Side-chain changes in a minibinder against ribosomal RNA large subunit methyltransferase H

The target is ribosomal RNA large subunit methyltransferase H from Vitrella brassicaformis.

Target sequence, possibly a single domain of the protein: MRELVLMSALMWCLCGCCEGYRVHMRRADGCTTRCNVRMVCEVTVRIRGKCTKKGTWQDIGCEQYRVRMRSALDVKTEWAANDDSLVSCVQRDLSKQHAVVCLDVQGDEHTSESFSGLLYSLLQQGGSRVSVVIGGAEGLPDALRPKTGQLSGRVRYVSLSRMTFPHELARLILYEQLYRAVEIRKGTNYHK

Starting sequence of the 64-residue minibinder: QFYMTYSAAKSIYNILEDFRDELSKSQLKEILKLIMKQAKENADRDPRFGELYEKAKKIFDSLN

Structure prediction before any mutation:
């Protein structure tokens, strides 16, 4: 019963990765009222550290990419004050069947095209929800590292670069890569 | 063993190009120096770094 109502509400969103979160109260007369909240694919960036100050060029850049891709991909950042909090948040995401990408200098390298494919495949697997994890200065917590933790098959390890970045720059690079992945999926000329 | 990939360097360059008018001259120079340094240090890893270096240098020189 509830699944049928959700499926009916989601026919309105023809995005293959935007399943699950838009709920319409179905009316007996057959009239469908649009939700005030648009259901879209969501990426949560979980980053170990303290929130950056407003007004840095990195923060301005992230906000610009967030706004540009908001109709296709809702990207938000959540800062974790310590490793235990980060691990708890990621474990909670996995219990909700979200997919998780851990950024790791030893992770898989991707072209922009293959990263777009990976992102949208993970969105489909994770109910239109993906978390991207940026570890602290010492890298990922042990519980989240490959071969150390026993994580589900929904966890992928991706390298932005074979070197670490200051967190503000790593976040901004990730936001640009997400925007590029969206534009590749849409077939625009942004990716050249 | 640890290096900046071309994809990351290209992302930083694209960011600069997208936000050029919103950045100070000092911020632009810092970003361009980063790109140029990494493109030069990693030129042997990916032939696309050569063009990226030249694009970044052209903008950097114009900021004199």
């Amino acid at each position: 019963m509830r699944e049928l109502v959700l499926m009916s509400a989601l026919m309105w969103c023809l995005c293959g990765c935007c399943e699950g979160y838009r709920v319409h109260m179905r009316r007996a007369d057959g009239c469908t009222t649009r939700c005030n909240v648009r259901m879209v694919c969501e990426v949560t960036v979980r980053i170990r550290g303290k929130c950056t100050k407003k007004g840095t060029w990195q923060d301005i850049g992230c906000e610009q990419y967030r706004v540009r891709m908001r109709s296709a991909l809702d990207v938000k950042t959540e800062w974790a004050a310590n490793d235990d909090s980060l691990v708890s948040c990621v474990q909670r995401d996995l219990s909700k069947q979200h997919a998780v990408v851990c950024l790791d200098v030893q992770g898989d390298e991707h072209t922009s095209e293959s990263f777009s494919g990976l992102l949208y495949s993970l969105l489909q697997q994770g109910g239109s929800r993906v978390s991207v994890v940026i570890g602290g200065a010492e890298g990922l917590p042990d519980a989240l590292r490959p071969k150390t933790g026993q994580l589900s098959g929904r966890v992928r390890y991706v390298s932005l670069s074979r070197m670490t970045f200051p967190h503000e720059l790593a976040r901004l690079i990730l936001y640009e890569q997400l925007y590029r992945a969206v534009e590749i999926r849409k077939g625009t000329n942004y990716h050249k | 063993q640890f290096y900046m990939t071309y994809s990351a360097a290209k992302s930083i360059y694209n960011i600069l190009e997208d936000f050029r008018d919103e950045l100070s001259k000092s911020q632009l120079k810092e970003i361009l120096k980063l790109i140029m340094k990494q493109a030069k240090e990693n030129a042997d890893r990916d032939p696309r770094f050569g063009e990226l270096y030249e694009k970044a240098k052209k903008i950097f020189d114009s900021l004199n």

Nothing here is measured; all structures and effects on binding are computed predictions.

If Gln1Gly, Thr5Asn and Ile15Phe are made together, the binder is predicted to bind the target far better. Ile15, in the binder's first helix, lies against target Tyr65, Leu172 and Glu176. The larger phenylalanine keeps Tyr65 and Leu172, leaves Glu176 and reaches Trp57 and Gly61, probably filling the space beside the glycine. In the binder's N-terminal loop, Asn5 retains threonine's hydrogen bond to the backbone of target Leu160, Gly1 gives up a marginal contact, and Phe2 shifts onto target Phe165, Pro166 and Leu169. This variant alone cannot apportion the gain. All three changes carry forward into the reference, the best design so far.

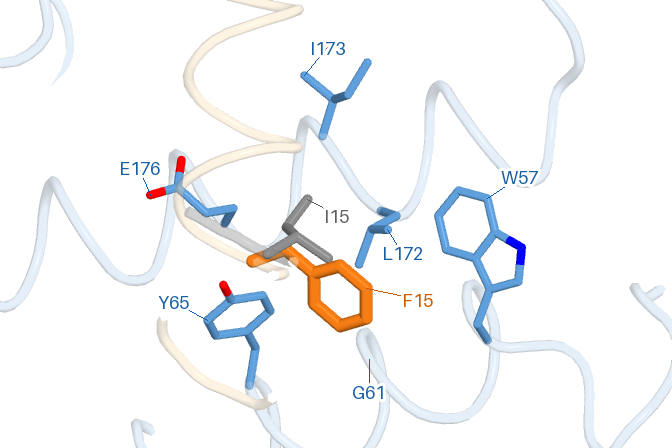
Ile15Phe among target Trp57, Gly61, Tyr65 and Leu172, with the old side chain gray, the new one orange and target residues blue. Here and below, any dashes link polar atoms that lie close in one sampled model; the text follows the consensus of the predictions, so the two can differ.

The Phe15Ile form of the binder is predicted to grip the target far less tightly than the reference. With isoleucine restored and Gly1 and Asn5 still present, the binder can no longer be placed reliably on the target. The ring therefore matters in this background, presumably because a shorter, branched side chain cannot span the distance from target Leu172 to Trp57.

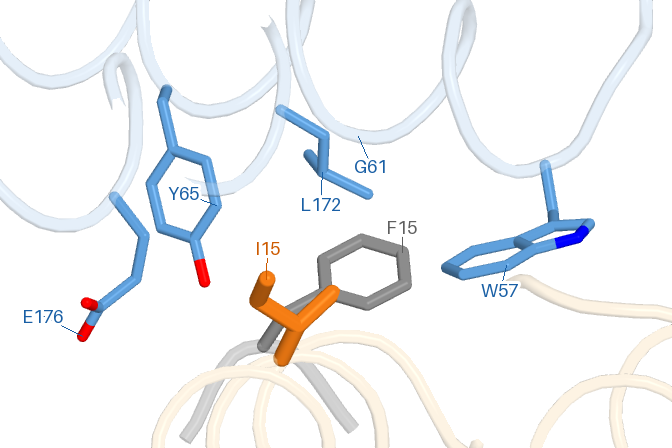
Phe15Ile beside target Trp57, Gly61, Tyr65 and Leu172.

Taken on its own, Phe19His appears to disfavor binding strongly in the prediction. Phe19, one helical turn beyond binder position 15, rests against target Gln64, Tyr65 and Arg68. Histidine is smaller and more polar, and may cover the tyrosine ring and the aliphatic parts of its neighbors poorly, although no dependable bound structure emerges to show this.

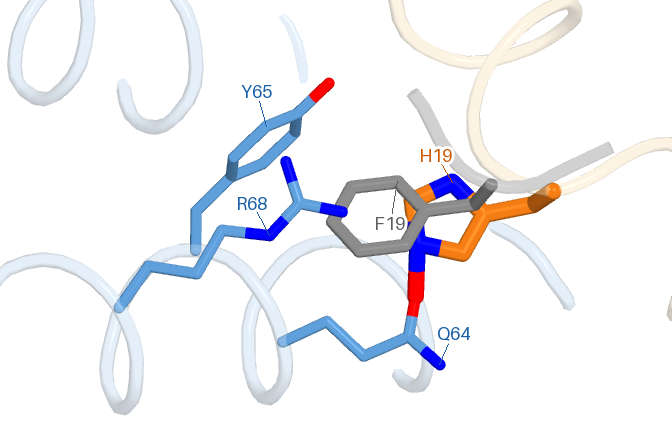
Phe19His beside target Gln64, Tyr65 and Arg68.

With Phe2Met on the binder, predicted binding is down relative to the reference. Methionine still touches target Phe165 and Leu169 but loses Pro166. A flat ring probably fits this patch of aromatic and proline rings better than a flexible chain does. A salt bridge gained between binder Asp18 and target Arg68 does not make up the difference.

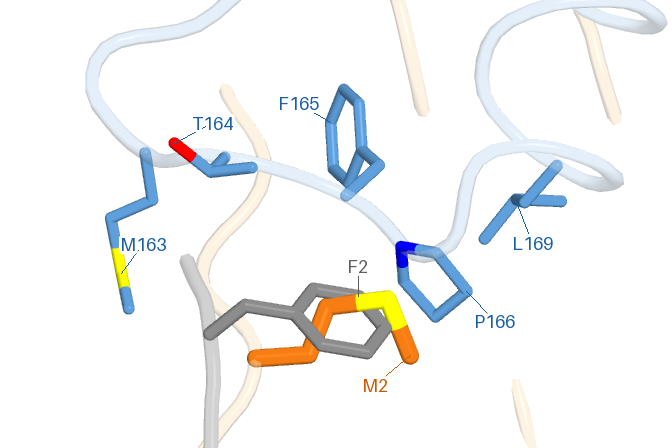
Phe2Met beside target Phe165, Pro166 and Leu169.

If Phe19Met, Glu22Lys and Ile31Gln are introduced, the binder is expected to bind far worse. These changes remove the ring facing target Tyr65, reverse a loop charge that grazes target Gln64, and make a second-helix contact with target Trp57 polar. Lost hydrophobic packing is a plausible cause, but the modelled complex is too uncertain to interpret and no single change can be blamed.

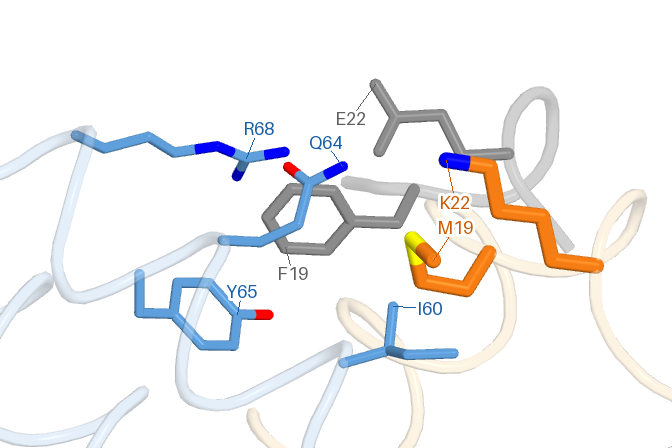
Phe19Met and Glu22Lys near target Ile60, Gln64, Tyr65 and Arg68.

The form carrying Phe2Glu, Ala8Glu and Arg45Gln has a much weaker predicted hold on the target. Glu2 abandons the nonpolar patch that Phe2 covers, and Gln45 lacks arginine's approach to target Arg162. Glu8, in the first helix, keeps alanine's contact with target Ile173, reaches Phe165 and forms hydrogen bonds to Ser161 and the Arg162 backbone. These additions do not rescue the variant; losing the ring and placing a carboxylate among nonpolar residues could both be costly.

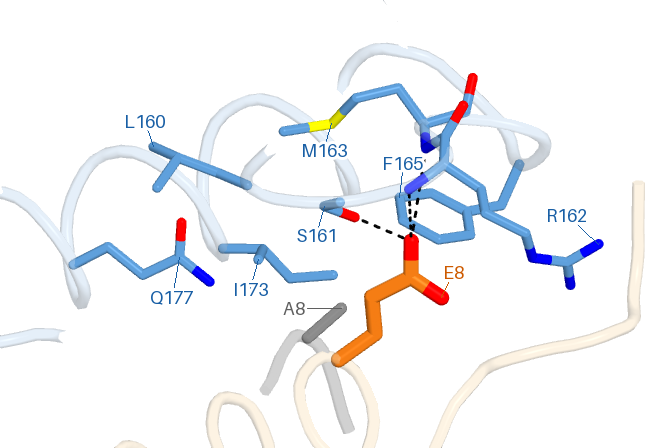
Ala8Glu among target Ser161, Arg162, Phe165 and Ile173.

By itself, Phe19Trp appears highly unfavorable to computed binding. The contacts of Phe19 with target Gln64, Tyr65 and Arg68 give way to an ill-defined complex. Since both histidine and tryptophan fare badly, aromatic character seems insufficient here, and the site may require the particular size and nonpolar surface of a phenyl ring.

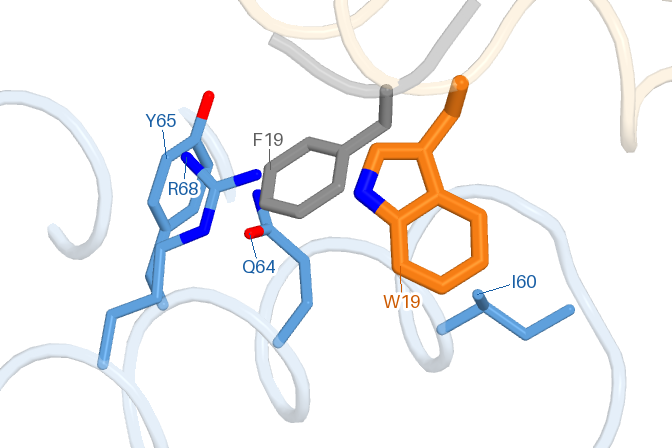
Phe19Trp near target Ile60, Gln64, Tyr65 and Arg68.

With Phe19Tyr, Glu30Asp and Arg45Glu, predicted binding falls far below that of the reference. Tyr19 preserves the contacts of phenylalanine and adds a hydrogen bond to target Arg68. In the second helix, however, the shorter Asp30 loses both the hydrogen bond and the packing that Glu30 makes with target Trp57, and Glu45 finds no lasting partner. The decline thus cannot be assigned to the tyrosine in particular.

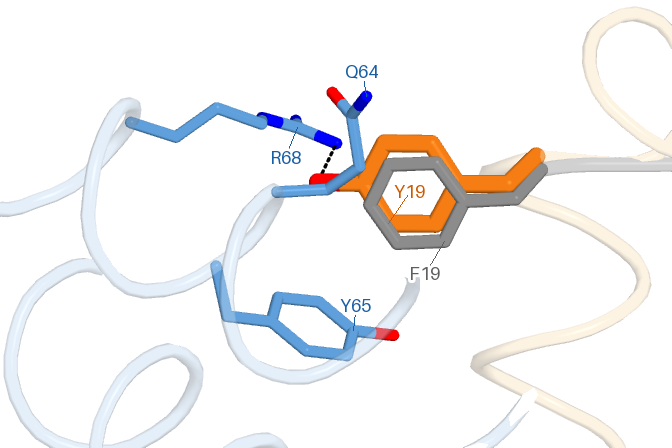
Phe19Tyr beside target Gln64, Tyr65 and Arg68.

If Arg45Asp alone is made, the binder is predicted to bind worse. Binder Arg45 lies close to target Arg162, so reversing its charge might seem helpful, yet the aspartate makes no stable contact. Elsewhere, binder Met4 loses target Leu169, and binder Ser7 loses its hydrogen bond to target Gln177. Aspartate may be too short to reach a partner, and it generally suits a helix less well than arginine.

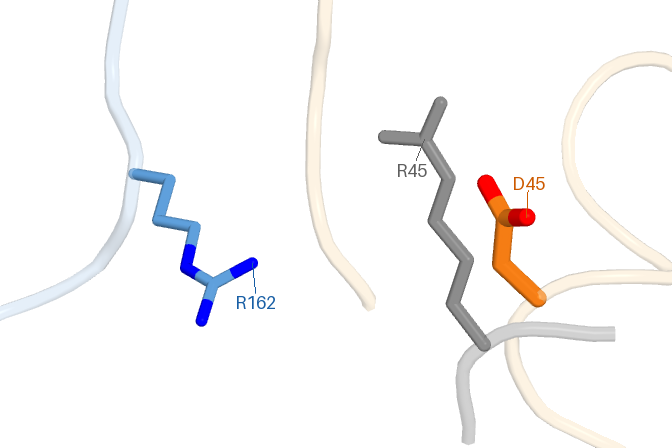
Arg45Asp near target Arg162.

The Glu17Ala form is modelled as gripping the target far less tightly. Neither residue at this first-helix position touches the target consistently, so direct contacts do not explain the result. The effect may be indirect: binder Ser11 loses target Ile173 and binder Asn14 loses target Glu176, although binder Asp18 gains a salt bridge to target Arg68 and binder Leu23 meets target Trp57.

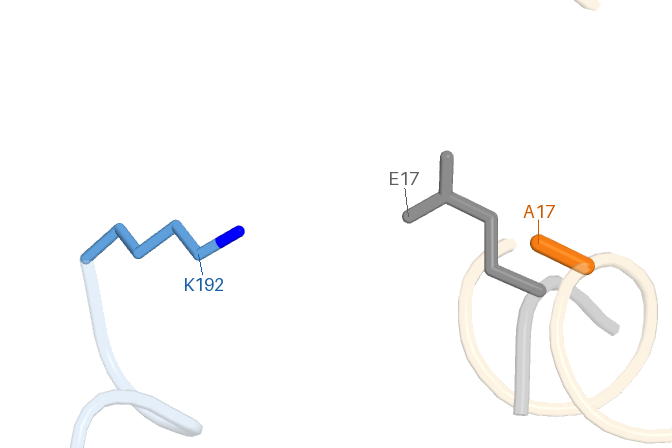
Glu17Ala shown with target Lys192.

Taken together, Tyr3Arg, Phe15Trp and Phe19Tyr appear to weaken predicted binding greatly. In the reference, binder Tyr3 lies on target Met163, while the two phenylalanines line the target helix bearing Gly61 and Tyr65. The variant has no trustworthy bound arrangement. Tryptophan may be too bulky at position 15, but its effect cannot be separated from those of the added charge and hydroxyl.

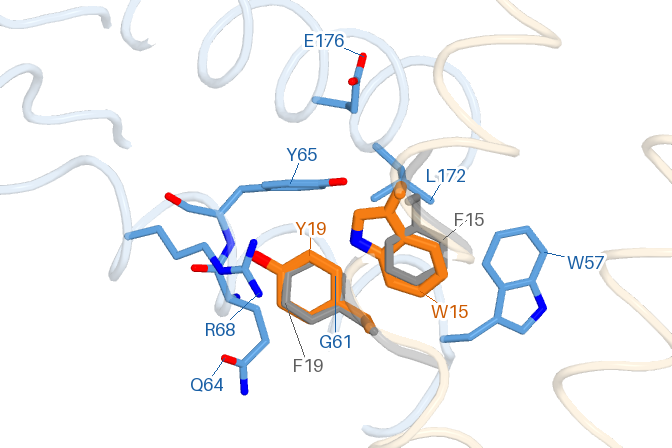
Phe15Trp and Phe19Tyr, laid onto the earlier design's pose, near target Trp57, Gly61, Tyr65 and Arg68.

With Phe19Val, Gln27Ala and Glu30Met, computed binding is sharply down against the reference. Valine offers much less surface than the ring beside target Tyr65, and the other changes replace two second-helix residues that touch target Trp57, one of them through a hydrogen bond. Any of these could matter, since the binder's placement is again unresolved.

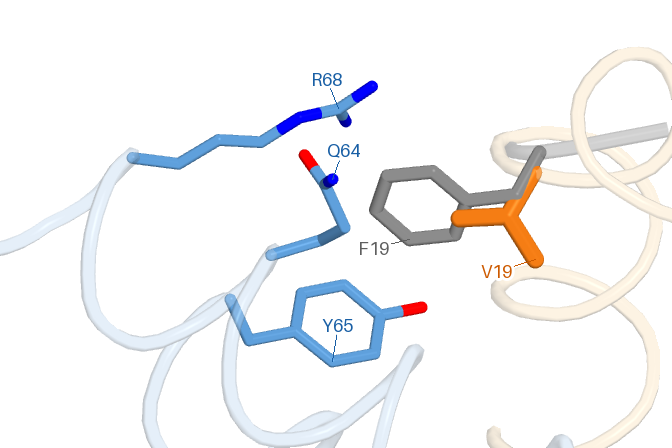
Phe19Val, laid onto the earlier design's pose, beside target Gln64, Tyr65 and Arg68.

If Phe15Tyr is made, the binder is predicted to bind better. Tyrosine keeps the ring's contacts with target Trp57, Gly61, Tyr65 and Leu172, and adds hydrogen bonds to the Trp57 backbone and to Gln64. Binder Glu22 also gains a hydrogen bond to target Gln64. The hydroxyl apparently finds polar partners at the edge of the site without disturbing the packing, and this variant becomes the reference.

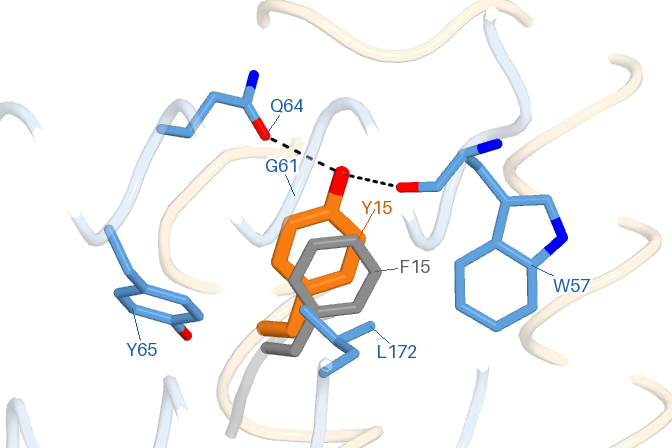
Phe15Tyr among target Trp57, Gly61, Gln64, Tyr65 and Leu172.

The Lys10Glu form is expected to hold the target less tightly than this new reference. Position 10, in the binder's first helix, has no persistent target contact with either side chain, but binder Tyr15 loses its hydrogen bond to target Gln64. How the charge reversal produces this effect is unclear, and Lys10 is retained.

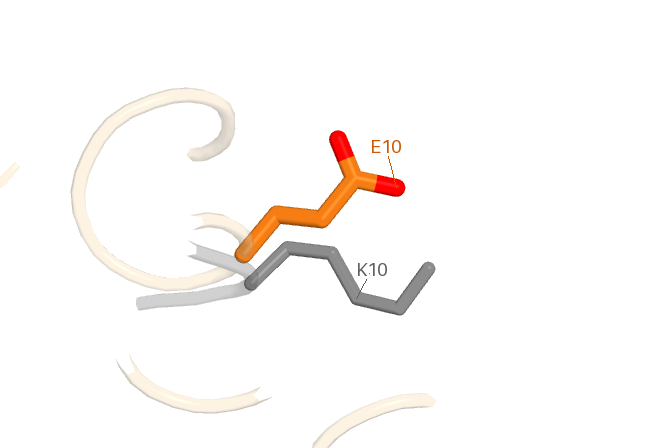
Lys10Glu, with no target residue close enough to be drawn.

On its own, Met4Leu appears to favor binding in the prediction. Methionine only brushes target Ser161, Phe165 and Leu169, whereas leucine settles against Phe165 and Ile173. Binder Tyr3 gains a backbone-to-backbone hydrogen bond with target Arg162, and binder Asn5 meets target Glu109 and moves its side-chain hydrogen bond from the backbone of target Leu160 to that of Ser159. The compact, branched side chain may seat the whole loop more firmly, and it is kept.

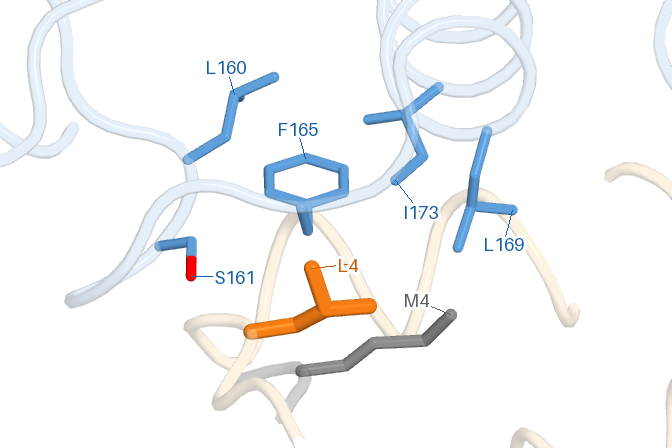
Met4Leu among target Ser161, Phe165, Leu169 and Ile173.

The best design overall combines Gln1Gly, Met4Leu, Thr5Asn and Ile15Tyr. It is predicted to bind far better than the starting design, and its interface is modelled with confidence.

Final sequence: GFYLNYSAAKSIYNYLEDFRDELSKSQLKEILKLIMKQAKENADRDPRFGELYEKAKKIFDSLN

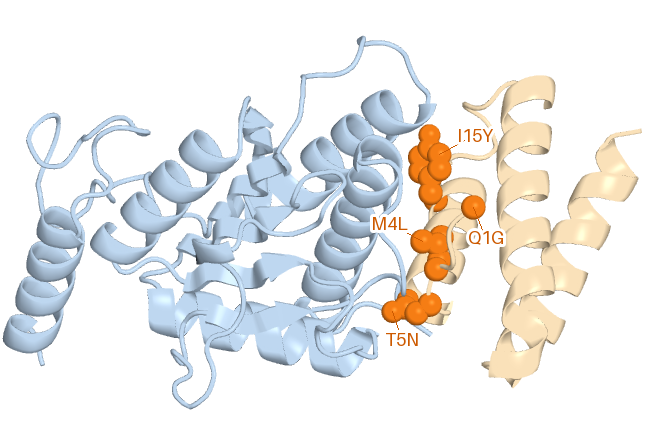
The final complex, with the target pale blue, the binder pale orange and side chains that differ from the start as orange spheres.

The predictions favor a binder with two closely fitted rings on its first helix. Position 15 does best with tyrosine, which packs between target Trp57, Gly61, Tyr65 and Leu172 while making hydrogen bonds. Position 19 prefers phenylalanine against target Gln64, Tyr65 and Arg68. In the N-terminal loop, phenylalanine at 2 and leucine at 4 suit the nonpolar surface around target Phe165 better than methionine does. Polar contacts accompany this packing, from binder Ser11 and Asn14 to target Glu176 and from binder Glu30 to target Trp57, though their individual worth is untested.

The same predictions argue against isoleucine at binder position 15, histidine or tryptophan at 19, and aspartate at 45, despite the nearby target arginine. They also favor retaining binder Lys10 and Glu17, which shows that a residue without a steady target contact is not necessarily free to change.